# Editing a Nanobody Against a Gemmatimonadota Antitoxin

The target is an antitoxin from Gemmatimonadota: MSIFTTKQYDALERAVVDGKRISVLRSGKREVVVVPRRLRLTGGREIIEATHPTTGDRLDIYIDEIERFEVVE

The starting nanobody, numbered sequentially rather than by an antibody scheme: EVQLLESGGGEVQPGGSLRLSCAASGFTFSSYAMSWYRQAPGKQREWVSTIYDDGDTDYAESVKGRFTISRDNAKNTLYLQMSSLRAEDTAVYYCAKGRPNIDFAHRPRFVDYWGQGTLVTVKP

Folding the sequences together gives this model.
């Protein structure tokens, strides 16, 4: 599940900068709402370092596993 | 004002080694991901390696095992140790600073500032 489009990367960047929540669907998993905190490369794979909005727990999301995401106001 | 100043380029024989340096100023160096890029004549600028603020590193497949990125936060300096150099490594090498919390410096669109470059020539 591949590289995001330019539009998707722009939306993700803005969500990190503005501290907005995103809803993320990964293959075979329930949709989750997270706050993206940092974008980085780990082992050649792009990840979103995120936190759970209620608990603050860290969650790393691999972009190549994302089916879709949406910025949640 | 952010400044990135590369040095250490030169001519080298195949199989040789070089160490590149990038002197950084105008920002809190230790807080940012830093990257090396390279651009061969007639080609697009290509990501080489990134080192993060926590010391974690990543490399393009073409240089993995031959190049080592490192940083000295006390000296505000980024390094690239290149070994087993090949003709295809000939390029201008650029230091690149990442953006706050957007450490996709492997994608040029997310690079905040670029250095002026240092030329590495690996003889045929």
């Amino acid at each position: 599940m591949s590289i995001f489009t330019t539009k998707q990367y722009d939306a993700l960047e803005r969500a990190v900068v503005d501290g907005k929540r995103i809803s993320v669907l990964r293959s075979g998993k329930r949709e989750v709402v997270v706050v993206p905190r940092r974008l980085r490369l780990t082992g050649g794979r792009e990840i979103i370092e995120a936190t759970h909005p209620t608990t603050g727990d860290r969650l790393d999301i691999y972009i190549d596993e994302i089916e879709r995401f949406e910025v949640v106001e | 004002e952010v400044q990135l100043l590369e040095s250490g380029g030169g001519e080298v024989q195949p199989g040789g080694s070089l160490r590149l340096s990038c002197a950084a100023s105008g920002f809190t160096f230790s807080s940012y991901a830093m990257s090396w890029y390279r651009q061969a004549p007639g080609k697009q600028r290509e990501w080489v390696s990134t080192i993060y603020d926590d010391g974690d590193t990543d490399y393009a497949e073409s240089v993995k095992g031959r190049f080592t990125i490192s940083r000295d936060n006390a000296k505000n300096t980024l390094y690239l140790q290149m070994s087993s150099l090949r003709a295809e490594d000939t390029a201008v090498y650029y230091c690149a600073k990442g953006r706050p919390n957007i450490d996709f410096a492997h994608r040029p669109r997310f690079v905040d500032y670029w250095g002026q470059g240092t030329l590495v020539t690996v003889k045929p």

Every structure and every change in binding here comes from prediction, not experiment.

## R107D

The binder's Arg107, in CDR3, lies against target Tyr9 and Glu46, hydrogen-bonding to the first and salt-bridging to the second. How would a candidate carrying aspartate here fare?

Likely worse than the start, which remains our working design. No reliable pose emerges, but a negative charge facing the target's Glu46 plausibly turns attraction into repulsion.

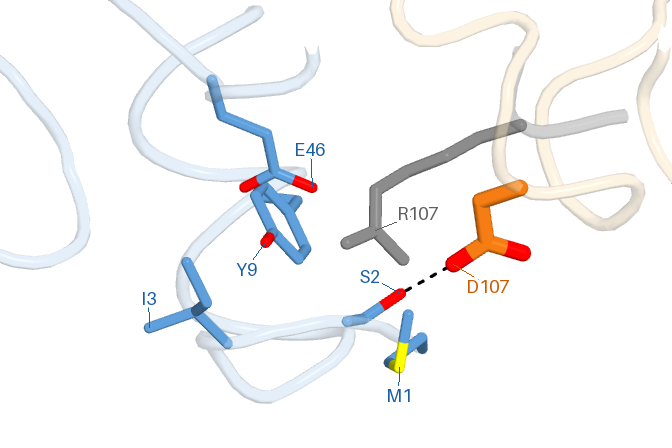
R107D near target Tyr9 and Glu46, with the old side chain gray, the new one orange and target residues blue. Only one of the repeated predictions is pictured each time, with dashes for its possible hydrogen bonds; the text goes by what most predictions agree on, which may be fewer bonds.

## Y52Q and D58I

In CDR2, Tyr52 and Asp58 both touch target Leu41, and they hydrogen-bond to the target backbone at Leu41 and Gly44, respectively. Do glutamine and isoleucine raise, lower or preserve binding?

They raise predicted binding, and both enter the working design. Gln52 keeps the tyrosine's contacts, while Ile58 gives up its hydrogen bond and rests against target Leu41 and Gly43. We cannot tell from this pair which edit is responsible.

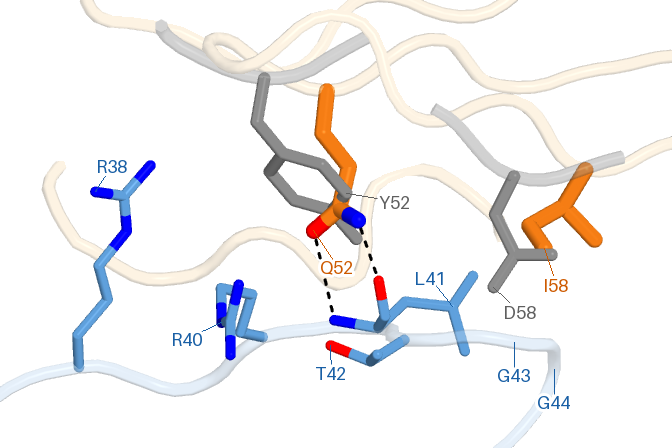
Y52Q and D58I beside target Leu41, Gly43 and Gly44.

## N101K, D103G and F104L

In CDR3, Asn101 and Asp103 bond backbone to backbone with target Leu39. Asn101 also touches target Arg38, while Asp103 salt-bridges to it and touches Arg40. The binder's Phe104 meets target Tyr9, Leu39, Arg40, Glu46 and Ile63. What should we expect from lysine, glycine and leucine?

Binding is expected to improve, so all three carry forward. The backbone bonds survive, Lys101 reaches target Val16, and Leu104 sits among target Leu39, Arg40, Leu41 and Glu46. Better loop packing may outweigh the lost salt bridge, though the three contributions are entangled.

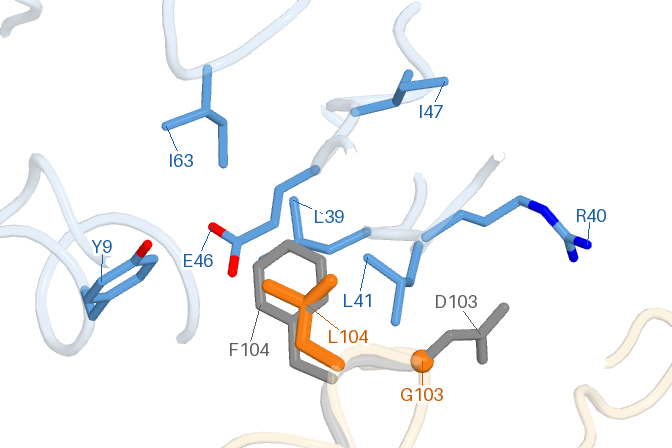
D103G and F104L among target Tyr9, Leu39, Arg40, Leu41 and Glu46.

## D54Q, I102V and R107V

Asp54 in CDR2 pairs with target Arg40. In CDR3, Ile102 touches target Glu13, Val16 and Leu39, and Arg107 holds target Tyr9 and Glu46. Are a glutamine and two valines harmful or helpful?

Very harmful, by prediction, so we drop them. Gln54 hydrogen-bonds to target Arg40, Val102 reaches only target Leu39, and Val107 only target Tyr9. Losing two salt bridges and some packing probably outweighs new contacts elsewhere with target Met1 and Leu41.

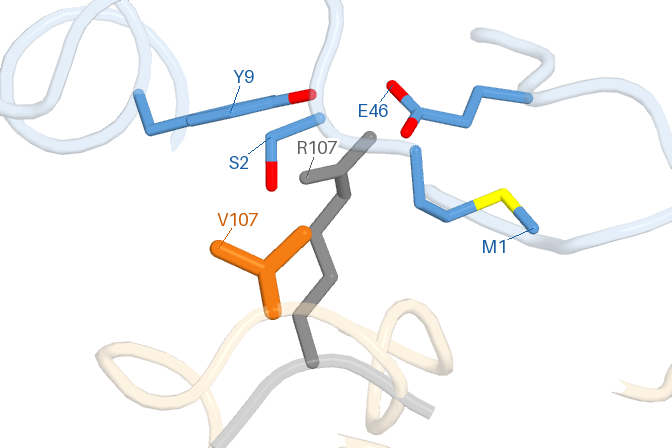
R107V near target Met1, Tyr9 and Glu46.

## K101G

The binder's Lys101 leans on target Val16 while its backbone bonds to Leu39. Is a glycine candidate likely to gain or lose affinity?

Likely to lose it, so lysine stays. The backbone bond persists but the Val16 contact disappears, suggesting that lysine's long hydrocarbon stem provides useful packing.

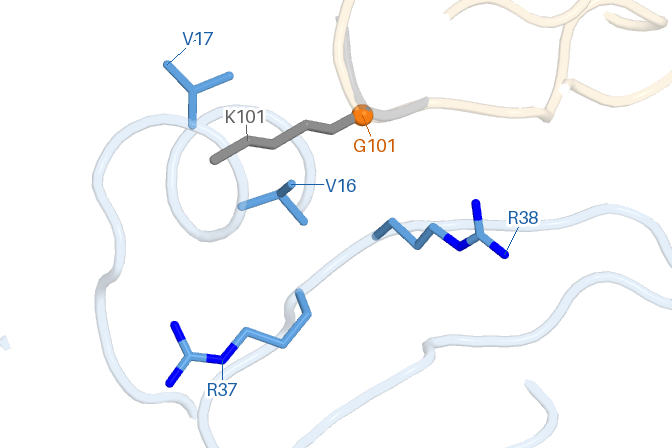
K101G near target Val16 and Arg38.

## D53W

In the working design, Asp53 of CDR2 salt-bridges to target Arg38 and Arg40. Does tryptophan help or hurt?

It helps in the model, and we keep it. Trp53 lies against both arginines, and the binder's Asp56 gains a salt bridge to Arg40. A broad aromatic ring can cover arginine's flat charged end and its stem, which may explain the gain.

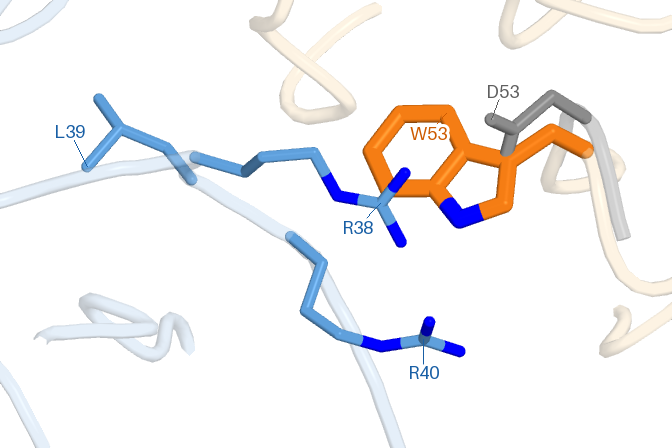
D53W beside target Arg38 and Arg40.

## Q52W and H106V

The binder's Gln52 touches target Arg40 and bonds to the Leu41 backbone. His106, in CDR3, contacts target Leu41 and Glu46, hydrogen-bonding to the latter. How would tryptophan and valine fare against the working design?

Likely far worse, and neither is kept. Both touch target Leu41, and Trp52 also meets Arg40, but both hydrogen bonds vanish and packing is lost elsewhere. Nonpolar contact seems a poor replacement for these polar links.

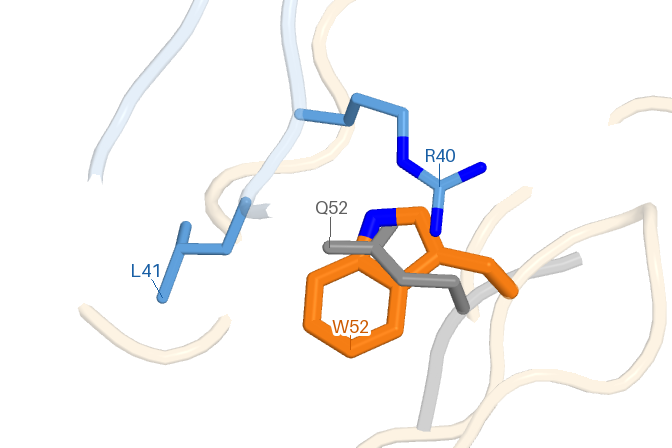
Q52W beside target Arg40 and Leu41.

## W53E

The binder's Trp53 covers target Arg38 and Arg40. Does a negatively charged glutamate raise, lower or preserve binding?

It lowers predicted binding, so tryptophan remains. Glu53 salt-bridges to Arg38 alone, and the binder's Gln52 loses contact with Arg40. Both acids now trail tryptophan, suggesting that coverage matters more than charge at this position.

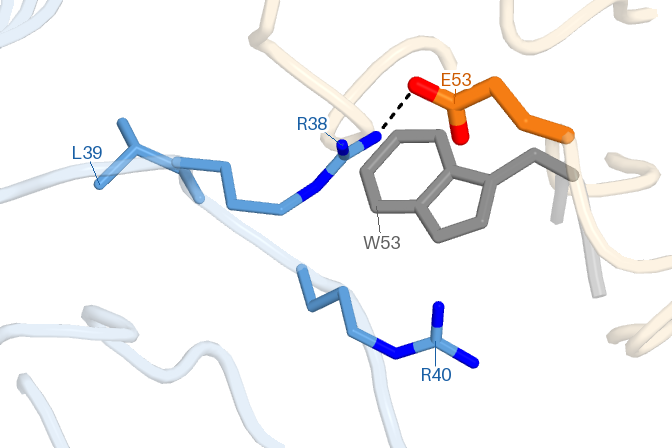
W53E beside target Arg38 and Arg40.

## W53D, K101G and L104F

Trp53 rests on the two target arginines, Lys101 on target Val16, and Leu104 on target Leu39, Arg40, Leu41 and Glu46. What is the expected effect of aspartate, glycine and phenylalanine at these binder positions?

A sharp fall in predicted binding, so the working design stands. Asp53 pairs with target Arg38, Gly101 keeps only its backbone bond, and Phe104 trades target Leu41 for Tyr9 and Ile63. Asp53 and Gly101 have each already proved less favorable alone, so we cannot single out the phenylalanine.

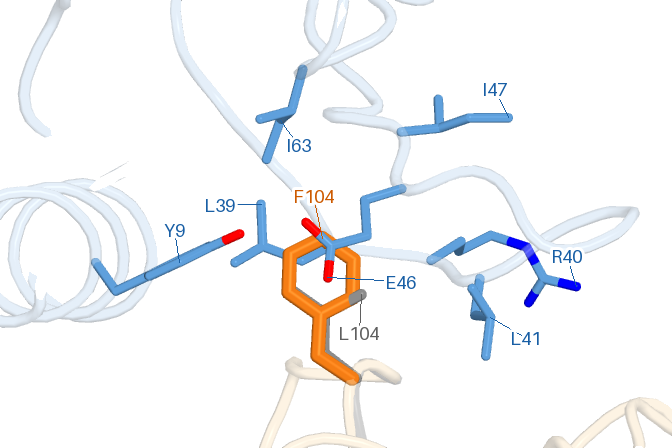
L104F among target Tyr9, Leu39, Leu41, Glu46 and Ile63.

## H106L

The binder's His106 touches target Leu41 and hydrogen-bonds to Glu46. Is leucine, of similar size, harmful or helpful?

It is predicted to be very harmful, and histidine stays. Leu106 retains Leu41 but loses Glu46, and the binder's Gln52 loses its bond to the target backbone. This lone edit suggests that position 106 needs a polar partner for the glutamate, which valine also fails to supply.

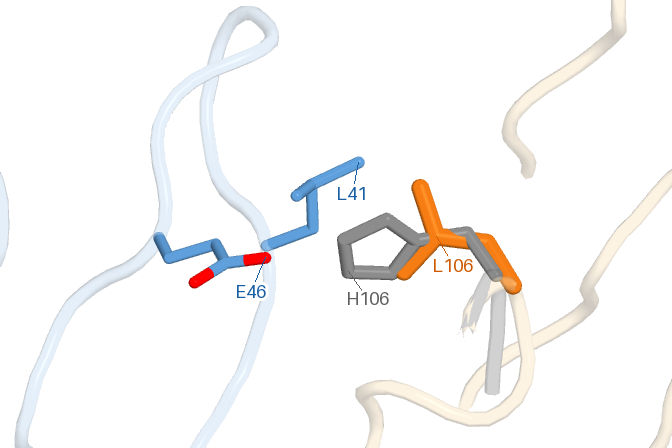
H106L beside target Leu41 and Glu46.

## Q52Y, D56S and I58D

In CDR2, Gln52 touches target Arg40 and bonds to the Leu41 backbone, Asp56 salt-bridges to that arginine, and Ile58 touches that leucine. Would tyrosine, serine and aspartate gain or lose affinity?

They would likely lose a great deal, so we set this candidate aside. Tyr52 keeps the backbone bond, Asp58 still touches target Leu41, and Ser56 hydrogen-bonds to target Arg40. The missing salt bridge may contribute, as may the binder's Leu104 parting from Leu41, but no cause is isolated.

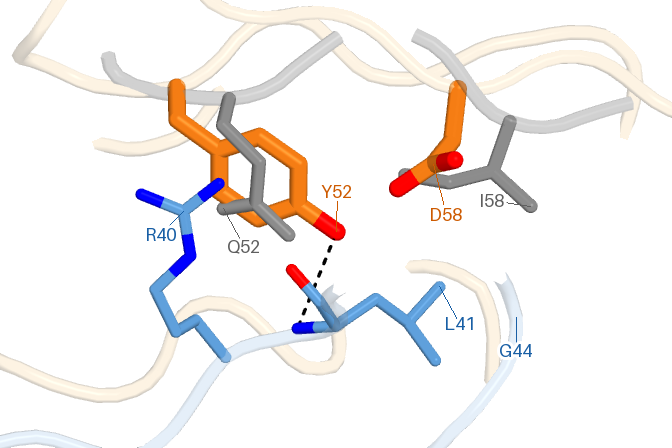
Q52Y and I58D near target Arg40, Leu41 and Gly44.

## D54T and F110P

The binder's Asp54 pairs with target Arg40, and Phe110 in CDR3 lies against Tyr9 and Glu13 on the target's helix. Do threonine and proline help or hurt?

They hurt badly in the prediction and are discarded. The pose is too uncertain to read, though threonine removes a charge, and proline removes an aromatic ring and may distort the loop.

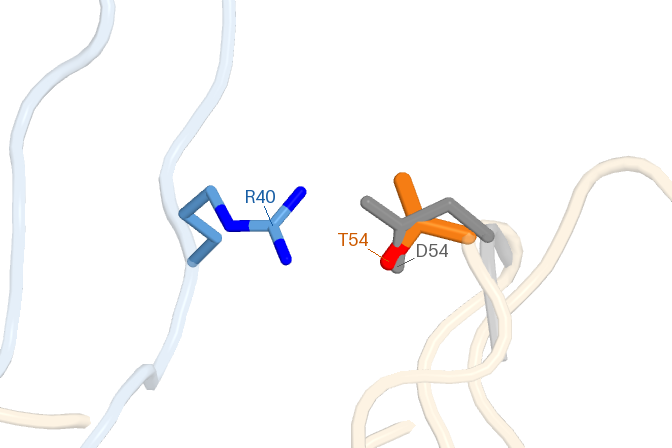
D54T near target Arg40, with the candidate overlaid on the working design's pose.

## D54E, G103Y and L104Y

Asp54 salt-bridges to target Arg40, Gly103 bonds to the backbone of target Leu39, and Leu104 nestles among those two target residues, Leu41 and Glu46. How would a binder with a glutamate and two tyrosines fare?

Likely far worse than the working design, which we retain. There is no dependable pose to inspect. All three edits add bulk, so crowding is a reasonable guess.

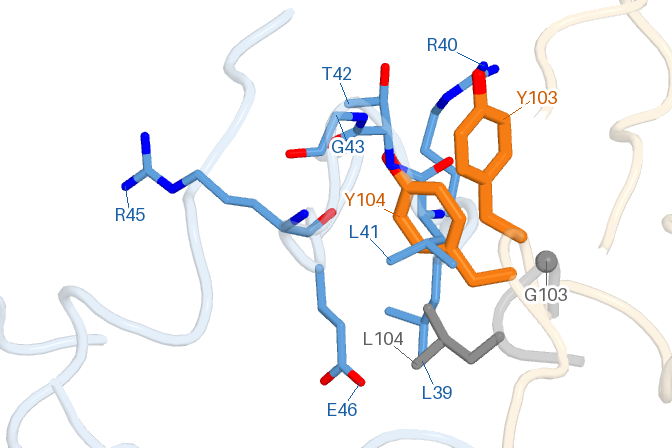
G103Y and L104Y overlaid on the working design's pose, near target Leu39, Arg40, Leu41 and Glu46.

## R99S

Arg99, in CDR3, lies against target Glu13 and forms a salt bridge with it. Does serine raise, lower or preserve binding?

It lowers computed binding, so arginine stays. Ser99 only grazes the glutamate, and the lost charge pair is the likely cost.

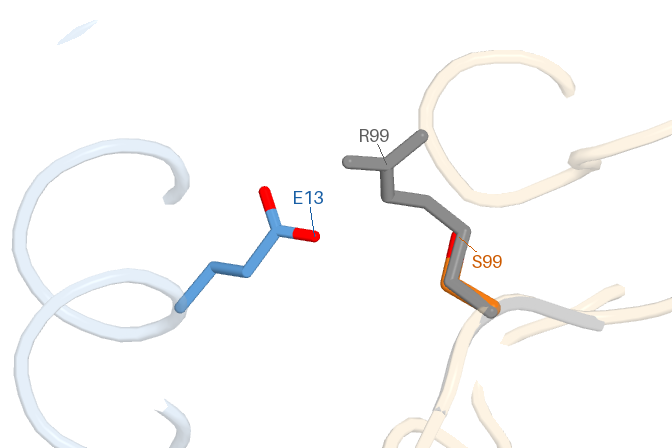
R99S beside target Glu13.

## Q52E

The binder's Gln52 contacts target Arg40 and bonds to the Leu41 backbone. What should we expect from its charged counterpart, glutamate?

Binding is expected to weaken, and we keep glutamine. Glu52 makes the same contacts, although the binder's Leu104 loses touch with target Leu41. The contacts offer no clear explanation.

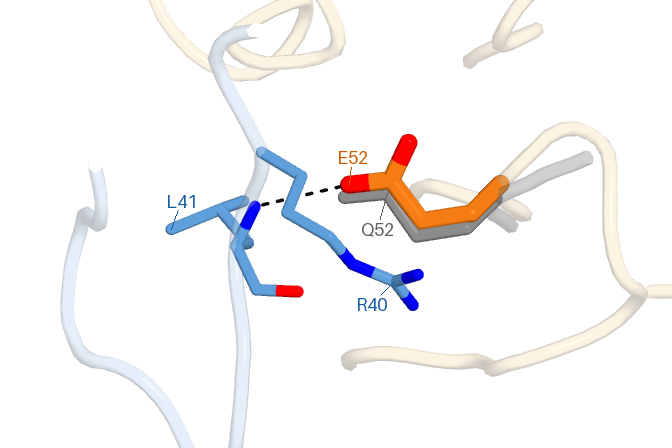
Q52E beside target Arg40 and Leu41.

## K101Y and G103D

The binder's Lys101 and Gly103 both bond to the backbone of target Leu39, and the lysine also touches Val16. Are tyrosine and aspartate harmful or helpful?

Very harmful in the model, so neither carries forward. The backbone bonds hold, and Asp103 salt-bridges to target Arg38 and touches Arg40. Yet Tyr101 misses target Val16, and the binder's Gln52, Trp53 and Asp56 all lose contacts with Arg40. One new charge pair may come at the expense of a wider network.

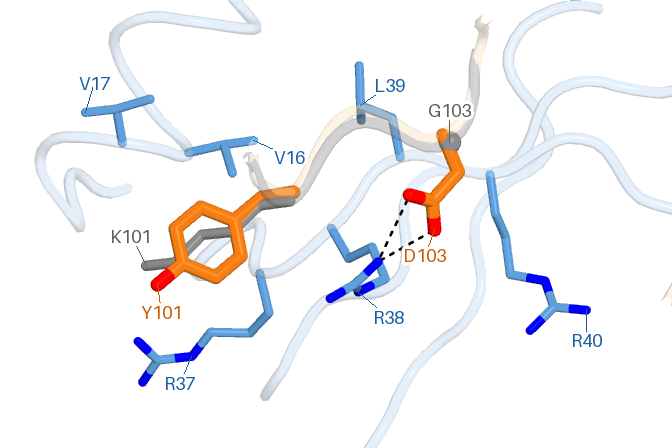
K101Y and G103D near target Val16, Arg38, Leu39 and Arg40.

## I58D

Ile58, in CDR2, rests against target Leu41. Is a candidate with aspartate here, and no other edit, likely to gain or lose affinity?

Likely to gain it, and this becomes the working design. Asp58 keeps the leucine contact and adds hydrogen bonds to the target backbone at Gly43 and Gly44, which probably explains the improvement. In hindsight, Y52Q may have driven the earlier gain alongside D58I, though the surrounding residues have since changed.

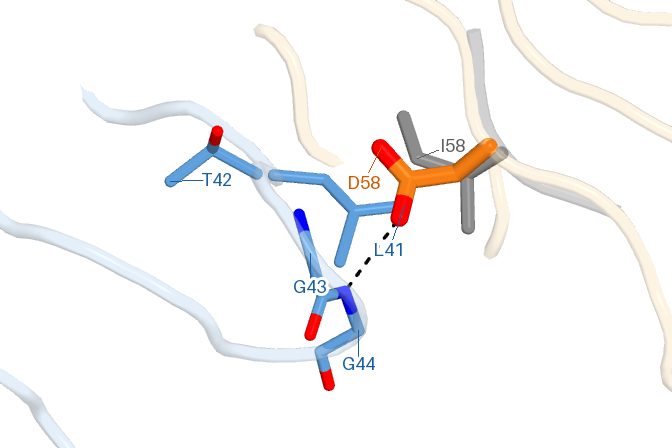
I58D beside target Leu41, Gly43 and Gly44.

## D58N

The binder's Asp58 touches target Leu41 and bonds to the backbone at Gly43 and Gly44. Does neutral asparagine help or hurt?

Neither: predicted binding is about the same, and aspartate stays. Asn58 keeps these contacts and adds a bond to the Leu41 backbone. Hydrogen bonding appears to matter more here than charge.

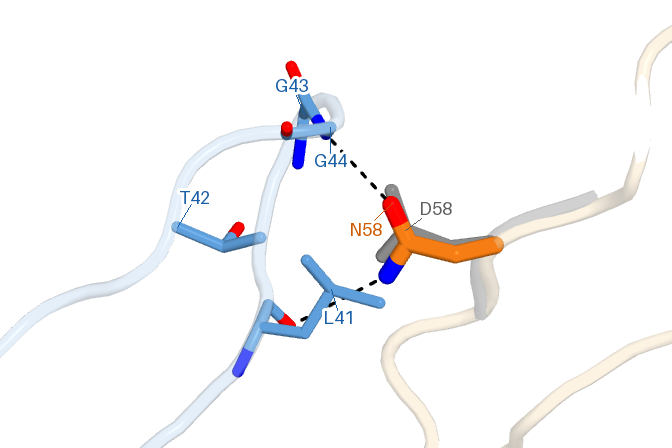
D58N beside target Leu41, Gly43 and Gly44.

## What the target wants

The best design carries Y52Q, D53W, N101K, D103G and F104L. It is predicted to bind far better than the start, with a confidently modelled interface.

Its sequence: EVQLLESGGGEVQPGGSLRLSCAASGFTFSSYAMSWYRQAPGKQREWVSTIQWDGDTDYAESVKGRFTISRDNAKNTLYLQMSSLRAEDTAVYYCAKGRPKIGLAHRPRFVDYWGQGTLVTVKP

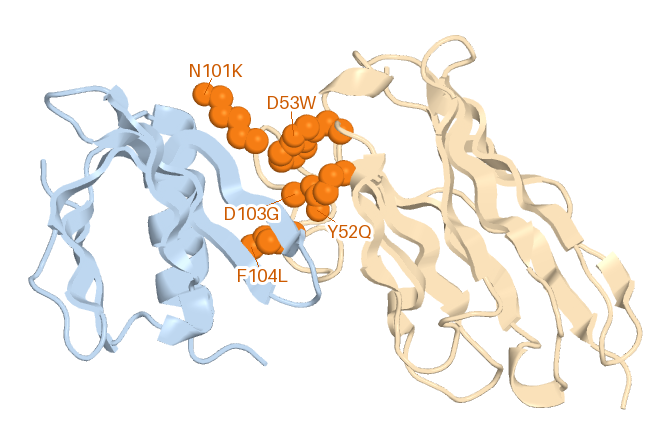
The final complex, with the target pale blue, the binder pale orange and side chains that differ from the start as orange spheres.

In CDR2, the predictions favor tryptophan at 53 across target Arg38 and Arg40, glutamine at 52 bonding to the target backbone, and aspartate or asparagine at 58 facing the target's glycine loop. Aspartates at 54 and 56 pair with Arg40, though their value is inferred only from combined edits.

In CDR3, they favor backbone pairing with target Leu39, supported by a long side chain such as lysine at 101 and, as a group, Ile102, Gly103 and Leu104. The target's acids call for polar or positive partners: His106 and Arg107 for Glu46, and Arg99 for Glu13. The binder's Phe110 and unedited Arg109 complete the contact with the target's helix.

The predictions discourage acids at binder positions 52, 53 and 107, aliphatic side chains at 106, shortening 99 or 101, and probably added bulk at 103 and 104. They also caution against adding a salt bridge at the expense of the packing around it.